Biochemist: The target is a FabA/FabZ beta-hydroxyacyl-(acyl-carrier-protein) dehydratase from Sporocytophaga: MLQEKNFYKVQAVEPVTEGSLKVRVELNEKHKIFEGHFPGNPVVPGVCMVQMIKEMLSSVLEKELTLVTGDNLKFMNIVNPEVNKFLDFDINYKQLEDSVIKVNNTIFFEDKVFFKFSGTFK

The starting binder is a nanobody: QVQLQESGGGLVQAGGSLRLSCAASGYVSIINKTGWYRQAPGKEREFVAAINIVSGINYADSVKGRFTISRDNAKNTVYLQMNSLKPEDTAVYYCAAGELGGKEYGYWGQGTQVTVSS

Modelled complex:
Amino acid sequence: MLQEKNFYKVQAVEPVTEGSLKVRVELNEKHKIFEGHFPGNPVVPGVCMVQMIKEMLSSVLEKELTLVTGDNLKFMNIVNPEVNKFLDFDINYKQLEDSVIKVNNTIFFEDKVFFKFSGTFK
Amino acid sequence: QVQLQESGGGLVQAGGSLRLSCAASGYVSIINKTGWYRQAPGKEREFVAAINIVSGINYADSVKGRFTISRDNAKNTVYLQMNSLKPEDTAVYYCAAGELGGKEYGYWGQGTQVTVSS
Repeated sequence: MLQEKNFYKVQAVEPVTEGSLKVRVELNEKHKIFEGHFPGNPVVPGVCMVQMIKEMLSSVLEKELTLVTGDNLKFMNIVNPEVNKFLDFDINYKQLEDSVIKVNNTIFFEDKVFFKFSGTFK
Repeated sequence: QVQLQESGGGLVQAGGSLRLSCAASGYVSIINKTGWYRQAPGKEREFVAAINIVSGINYADSVKGRFTISRDNAKNTVYLQMNSLKPEDTAVYYCAAGELGGKEYGYWGQGTQVTVSS
């Protein structure tokens, strides 16, 4: 898990409404992933953003979730952890049929949107 | 970074009720889950009830239907309403809190004694 490997640290978590929560994280710009991705210009990989969503939702729901579908992934702006140290996750989820969870997420900070994801977990 | 303070324990006759409170202070915004554990003399600490930030609730089988956990976000306080108390509910009750992504409860209160007489 990325959280256990100190890729990010949760700073706050709060429910907004039913099926909606906000999580603020601090990225670790010195994480060894960024030595390879990319030397001299660190960029958060898209797969890490989806993994963070999975970890947050798994923890909040107290379920071990697995990604089933990535229905829509939009890369709006590059996340450089040296400049974009803090990220806000706006997570909307709905429990559908048998254990399937539909998710819509926006990753942003202040007025800048970095990533949008919709997909399903179980 | 998070401090938990229990209150509301005491002596009560079988069939009676008590309400325990767990007030959280400090960096409460990192708490994902708050729960109650209890430990009777000579026994291991056992899970009682827990509530998470999305109001998911779990109870131990031995307390289902008798105990109700709830949360007041304005006061950063979690309650355990204990009804139909039995002598076997006699224990020190501990409040515990865990952070988002934590494997276990990292924060614990000092405990409050609950004694149920027959």

Where do they meet?

Structural biologist: On target strand residues V10 to V13 and helix residues S59 and V60, flanked by E4 and E62. Numbered sequentially rather than by an antibody scheme, the binder contributes S29, I30 and N32 from CDR1, N52, I53 and V54 from CDR2, and L100, G101 and K103 from CDR3. All structures are modelled, and binding effects are predicted from them, not measured.

Biochemist: Each step makes substitutions in the reference, the best binder so far. What does N32→L + V54→I + L100→F do?

Structural biologist: Predicted binding is improved, and this becomes the reference. L32 trades a hydrogen bond to target S59's backbone for packing against V13 and S59. I54 still meets target V60, and F100 reaches target M56. More nonpolar surface plausibly suits this patch, but no single substitution can take the credit.

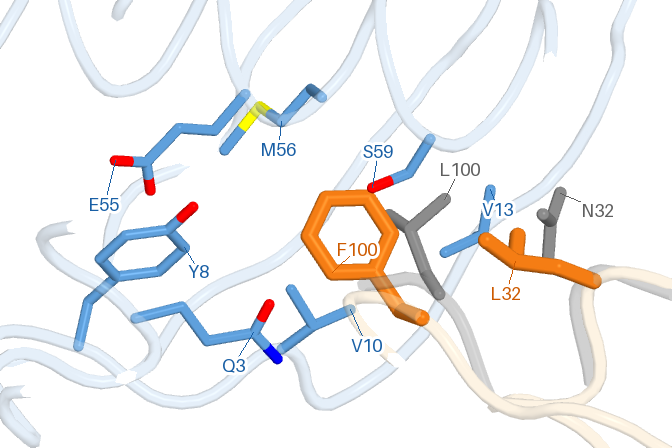
L100→F and N32→L, old side chains gray and new orange, with target residues including V10, M56 and S59 in blue. Only one of the repeated predictions is pictured each time, with dashes for its possible hydrogen bonds; the text counts only contacts that most of the models share.

Biochemist: What about L32→V + N52→D?

Structural biologist: Computed binding goes down sharply, and no reliable pose emerges. Binder N52 hydrogen-bonds to target E62, so aspartate may repel that carboxylate, while valine may fall short of target V13 and S59.

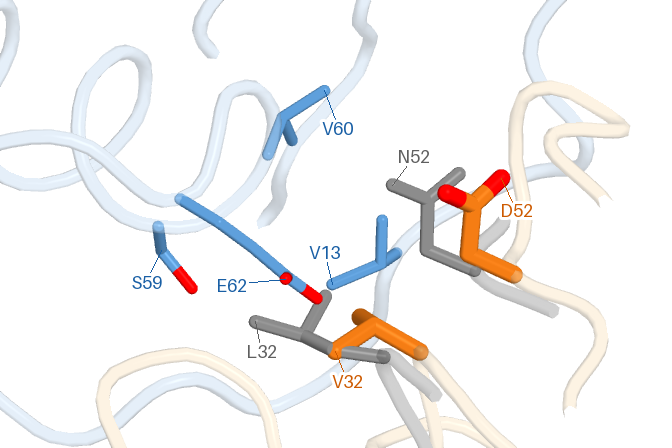
L32→V and N52→D with target V13, S59 and E62.

Biochemist: And I30→T + F100→L?

Structural biologist: Predicted binding is reduced. T30 still lies against target Q11, but L100 lacks the ring's contact with target M56, and binder I53 leaves target V60. Looser packing may be responsible.

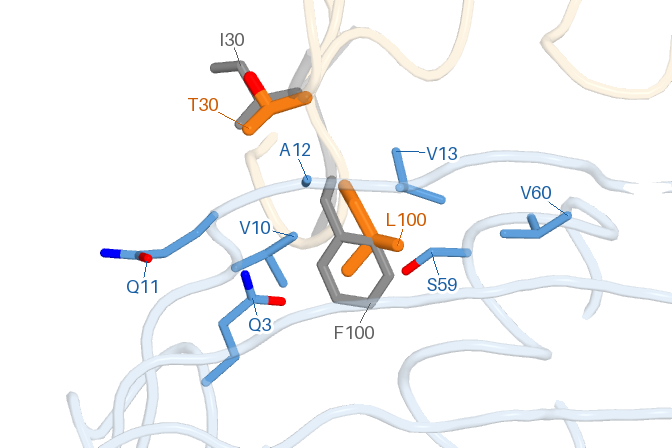
F100→L and I30→T with target V10, Q11 and V13.

Biochemist: How does S29→P + G101→L fare?

Structural biologist: Computed binding goes up, and both substitutions enter the reference. Glycine only grazes target Q3, whereas L101 rests against Q3, Y8, V10 and E55 and hydrogen-bonds through its backbone to S59. Proline gives up serine's bonds to target Q11 and V13, though binder I30 gains packing along that strand. Filling the space beside glycine probably helps, but is not tested alone.

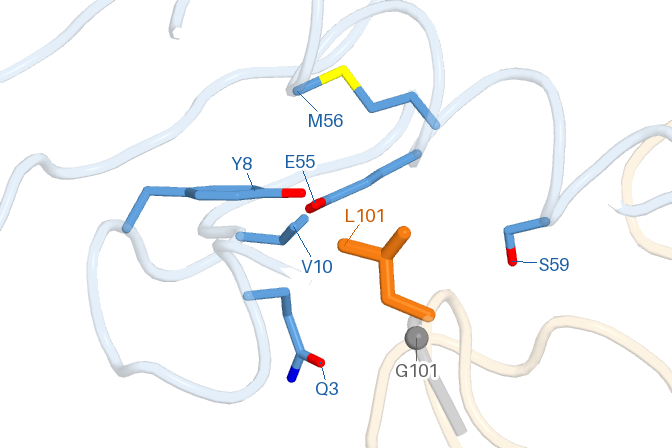
G101→L with target Q3, Y8, V10 and E55.

Biochemist: What happens with N52→R alone?

Structural biologist: Predicted binding is greatly reduced. Arginine turns the hydrogen bond with target E62 into a salt bridge, but binder I30, L32 and I53 lose target A12, S59 and V13, respectively. Accommodating the longer side chain seems to shift the loops, costing more than the charge pair offers.

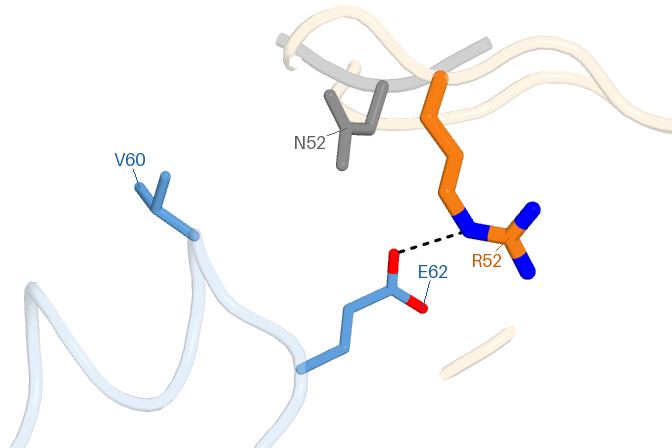
N52→R with target V60 and E62.

Biochemist: And I30→V + L101→I?

Structural biologist: Computed binding goes down. V30 keeps the same partners, while I101 loses target V10 and picks up M1 and M56. Binder I53 also loses target V60. Isoleucine branches closer to the backbone than leucine, which may fit less well here.

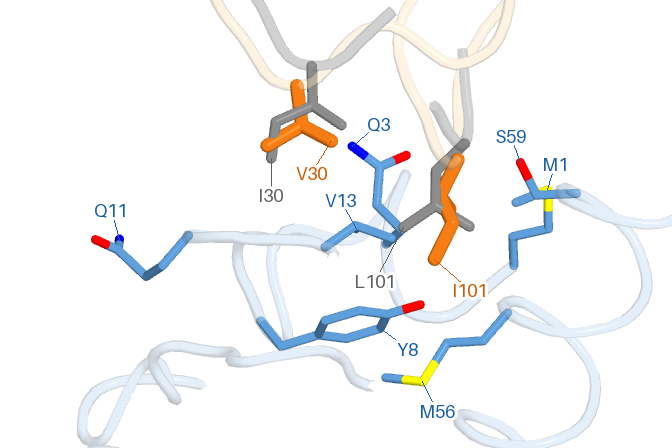
L101→I and I30→V with target M1, Y8, V13 and M56.

Biochemist: What does L101→M do by itself?

Structural biologist: It reduces predicted binding. Methionine touches target M56 but loses V10, binder I53 leaves target V60, and binder E104 approaches the like-charged target E62. Shape apparently matters at 101, beyond being hydrophobic.

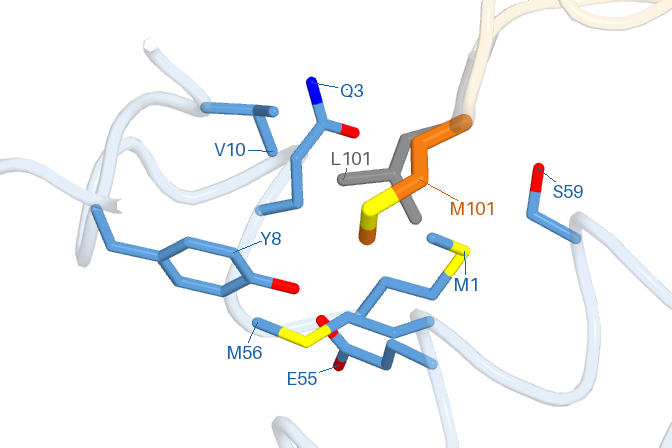
L101→M with target Y8, V10, E55 and M56.

Biochemist: How about I30→T + K33→R + F100→L?

Structural biologist: Predicted binding is reduced. In CDR1, arginine preserves K33's salt bridge to target E62, and T30 exchanges target A12 and V13 for Q11. L100 loses target M56 and V60, a plausible cost, although this step cannot separate the substitutions.

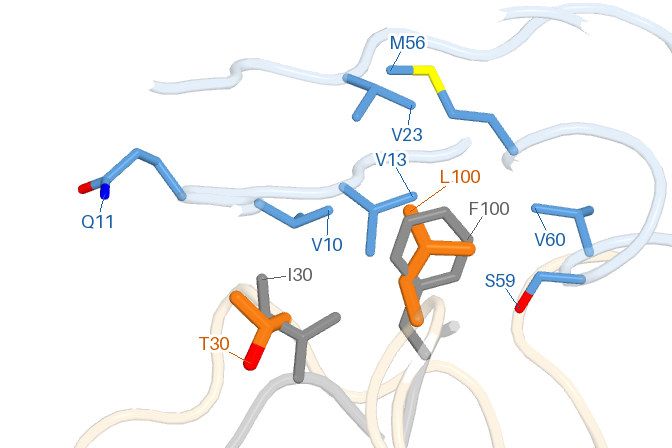
F100→L and I30→T with target Q11, V13, M56 and V60.

Biochemist: What comes of N52→L + I54→E + F100→L?

Structural biologist: Computed binding goes far down. Without a dependable pose, I can only reason from the old contacts. Leucine cannot replace N52's hydrogen bond to target E62, glutamate brings charge beside nonpolar target V60, and position 100 loses its ring.

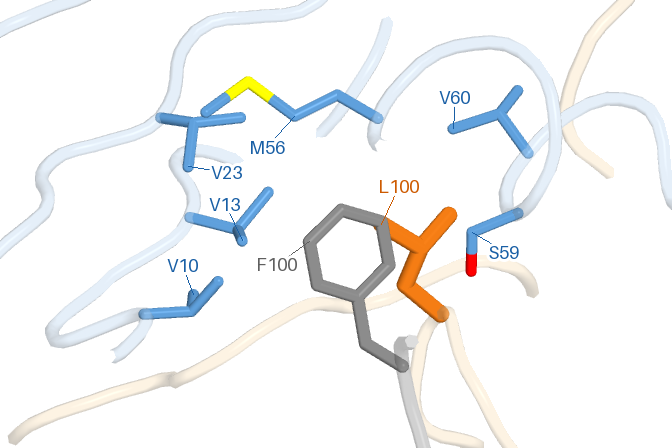
F100→L with target V10, V23, M56 and V60.

Biochemist: And I30→F + L32→T + I54→S?

Structural biologist: Predicted binding is strongly reduced. F30 shifts toward target V16, leaving V10 and A12. T32 only brushes target S59, and S54 swaps packing on target V60 for a hydrogen bond to Y93. The small polar side chains probably leave the helix poorly covered.

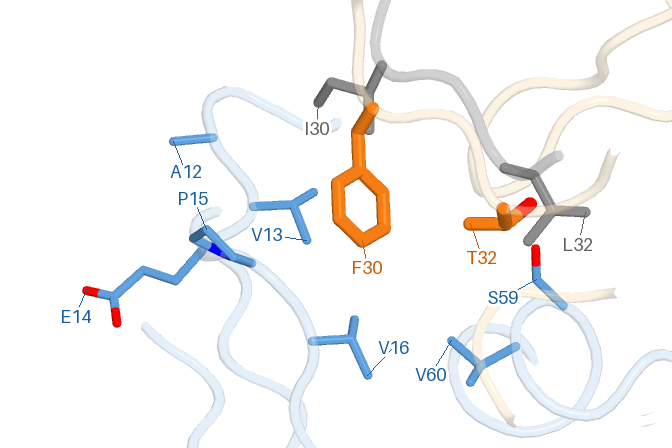
I30→F and L32→T with target V13, V16, S59 and V60.

Biochemist: What about K33→A + F100→L?

Structural biologist: Computed binding goes down steeply, and the binder's placement is uncertain. Alanine cannot form the salt bridge to target E62. Step eight also has L100 but retains a positive charge at 33 and suffers less, suggesting that the charge matters, though it differs at 30 too.

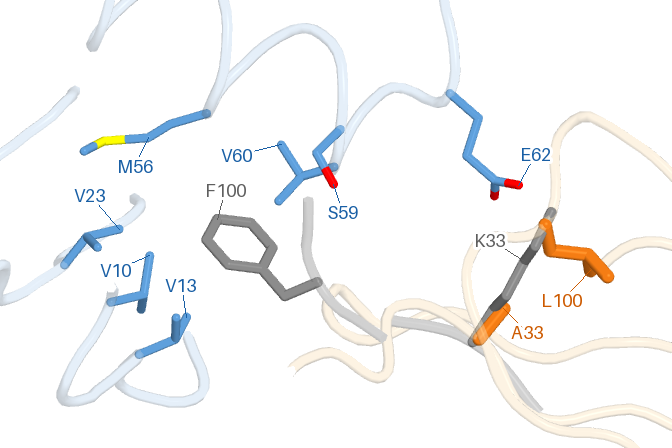
F100→L and K33→A laid onto the reference pose, with target M56, V60 and E62.

Biochemist: How does I30→T + L32→R + I54→L turn out?

Structural biologist: Predicted binding is much reduced. R32 hydrogen-bonds to target S59 and pairs with E62, but abandons V60. L54 still touches target V60, while T30 keeps only target V10. The new polar contacts may not repay the lost packing and the cost of stripping water from arginine.

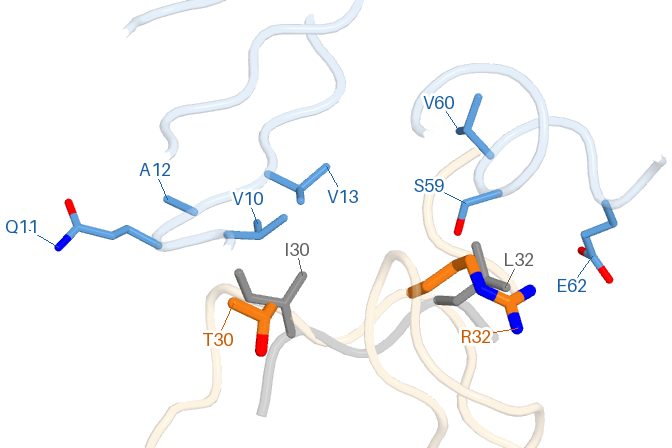
I30→T and L32→R with target V10, S59, V60 and E62.

Biochemist: And L32→Y + L101→M?

Structural biologist: Predicted binding is essentially unchanged, so the reference stays. Y32 retains packing against target V60 and adds hydrogen bonds to E62 and the backbone of S59 and V60. M101 keeps target V10 here. Since methionine alone is unfavorable, tyrosine appears to compensate for it.

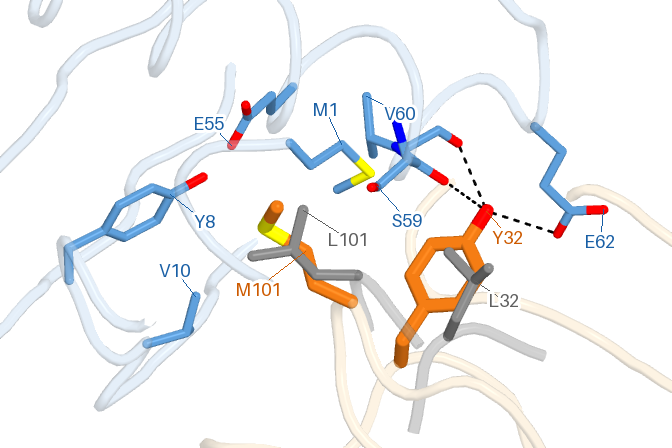
L101→M and L32→Y with target Y8, V10, V60 and E62.

Biochemist: What does I30→T + F100→L do on the present reference?

Structural biologist: Computed binding goes down again. T30 meets target V10 and Q11, L100 loses target M56 and V60, and binder L32 and I53 shed helix contacts. This resembles step eight, so that decline does not require the arginine.

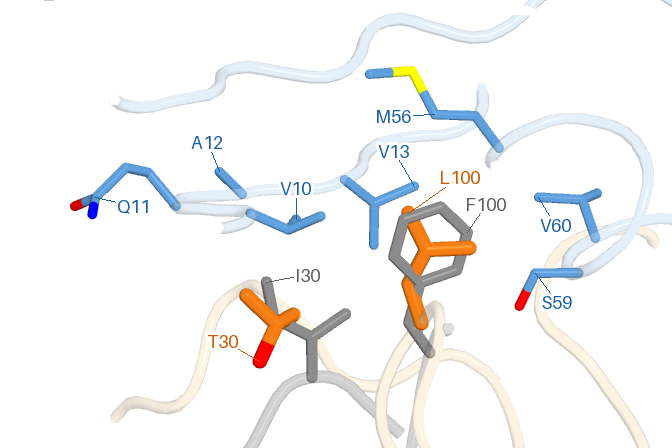
F100→L and I30→T with target V10, Q11, M56 and V60.

Biochemist: How about I54→S + L101→Q?

Structural biologist: The pair reduces predicted binding. Serine scarcely reaches target V60. Glutamine hydrogen-bonds to target Y8 and the E55 backbone, but no longer packs against them or V10. Polar groups seem a poor exchange for the nonpolar contacts.

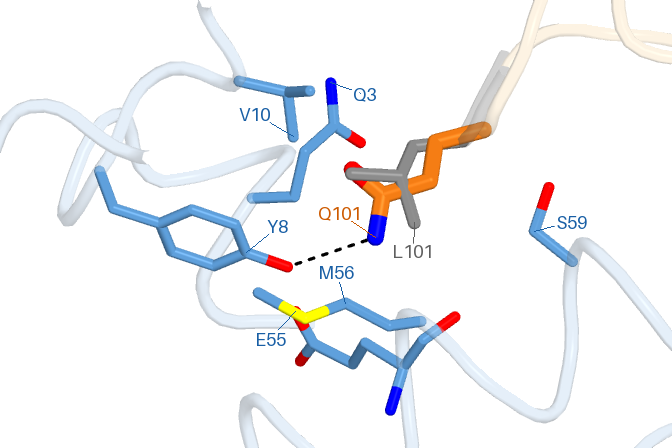
L101→Q with target Q3, Y8, V10 and E55.

Biochemist: And L32→Y + N52→F + F100→T?

Structural biologist: Predicted binding is severely reduced, with no trustworthy pose to inspect. Tyrosine is tolerated in step thirteen, so suspicion falls on F52, whose side chain cannot hydrogen-bond to target E62, and T100, which is small for the hydrophobic patch.

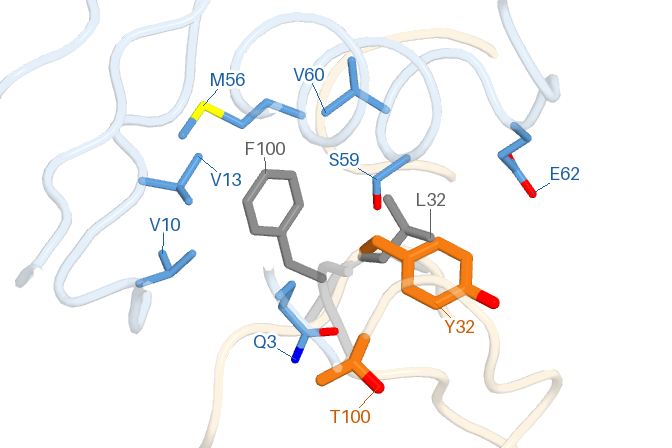
F100→T and L32→Y laid onto the reference pose, with target V13, M56, V60 and E62.

Biochemist: What does I30→T do alone?

Structural biologist: Computed binding goes up, making this the reference. T30 lies against target V10 and Q11, yielding A12 and V13 to binder P29, which packs against the former and forms a backbone hydrogen bond with the latter. Binder F100 also reaches target L21. The smaller side chain may let CDR1 settle onto the strand. Step fourteen differs from this design only by F100→L, which pins its decline on losing the ring.

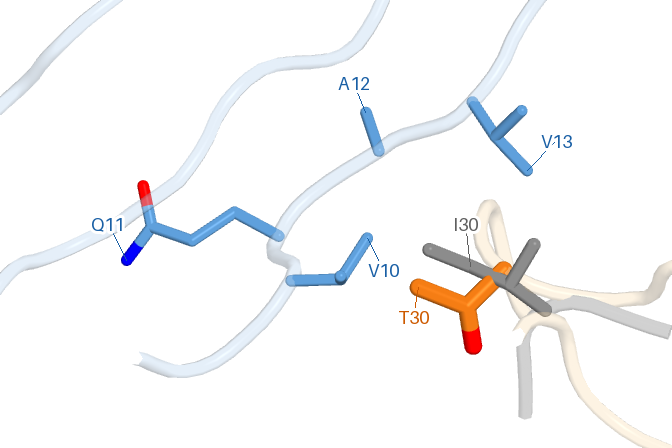
I30→T with target V10, Q11, A12 and V13.

Biochemist: And T30→P + K33→Y?

Structural biologist: Computed binding goes down heavily, and no convincing pose remains. Tyrosine removes the charge pairing with target E62, and a second consecutive proline may distort CDR1 beside target V10 and Q11. Either could be responsible.

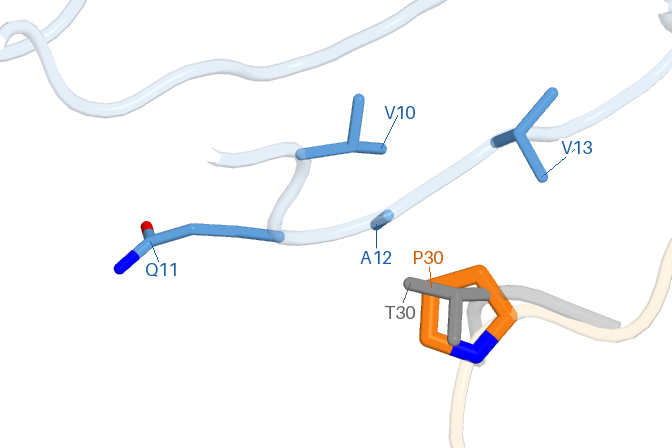
T30→P laid onto the reference pose, with target V10, Q11, A12 and V13.

Biochemist: Which design is best overall?

Structural biologist: The one from step seventeen, carrying S29→P + I30→T + N32→L + V54→I + L100→F + G101→L. Its predicted binding is greatly improved over the start, and its interface is modelled with confidence.

Its sequence is: QVQLQESGGGLVQAGGSLRLSCAASGYVPTILKTGWYRQAPGKEREFVAAINIISGINYADSVKGRFTISRDNAKNTVYLQMNSLKPEDTAVYYCAAGEFLGKEYGYWGQGTQVTVSS

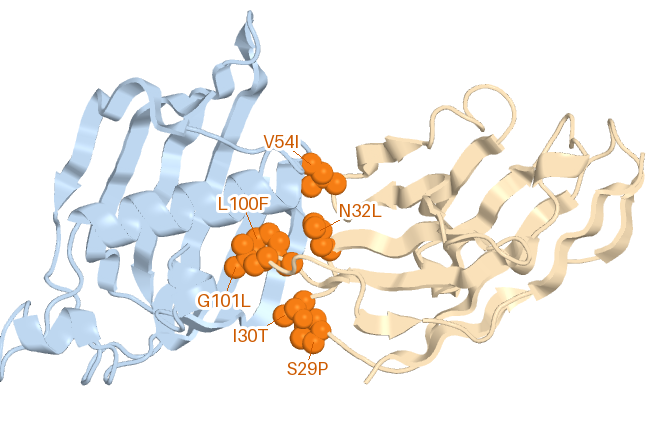
The whole final complex, target pale blue and binder pale orange, with side chains that differ from the start as orange spheres.

Biochemist: So what does this target want from a binder?

Structural biologist: The predictions favor a well-filled hydrophobic center with a polar rim. In CDR3, they prefer phenylalanine at 100, spanning target V10, V13, L21, V23, M56 and V60, and leucine at 101 against target Y8 and V10. Binder L32, I53 and I54 cover target V60, with tyrosine a plausible alternative at 32. A small threonine at 30 suits the strand, alongside P29's backbone bond to target V13. At the rim, the favored designs keep binder N52 and K33 facing target E62. Binder K103 pairs with target E4, though no step tests it.

The predictions argue against shrinking binder F100, putting arginine at 52, or swapping L101 for methionine alone. Less directly, the combined substitutions discourage removing the positive charge at 33, replacing N52 with other residues, or placing small polar or charged side chains at 32 and 54. On this surface, an added hydrogen bond or salt bridge is generally not favored when it comes at the expense of central packing.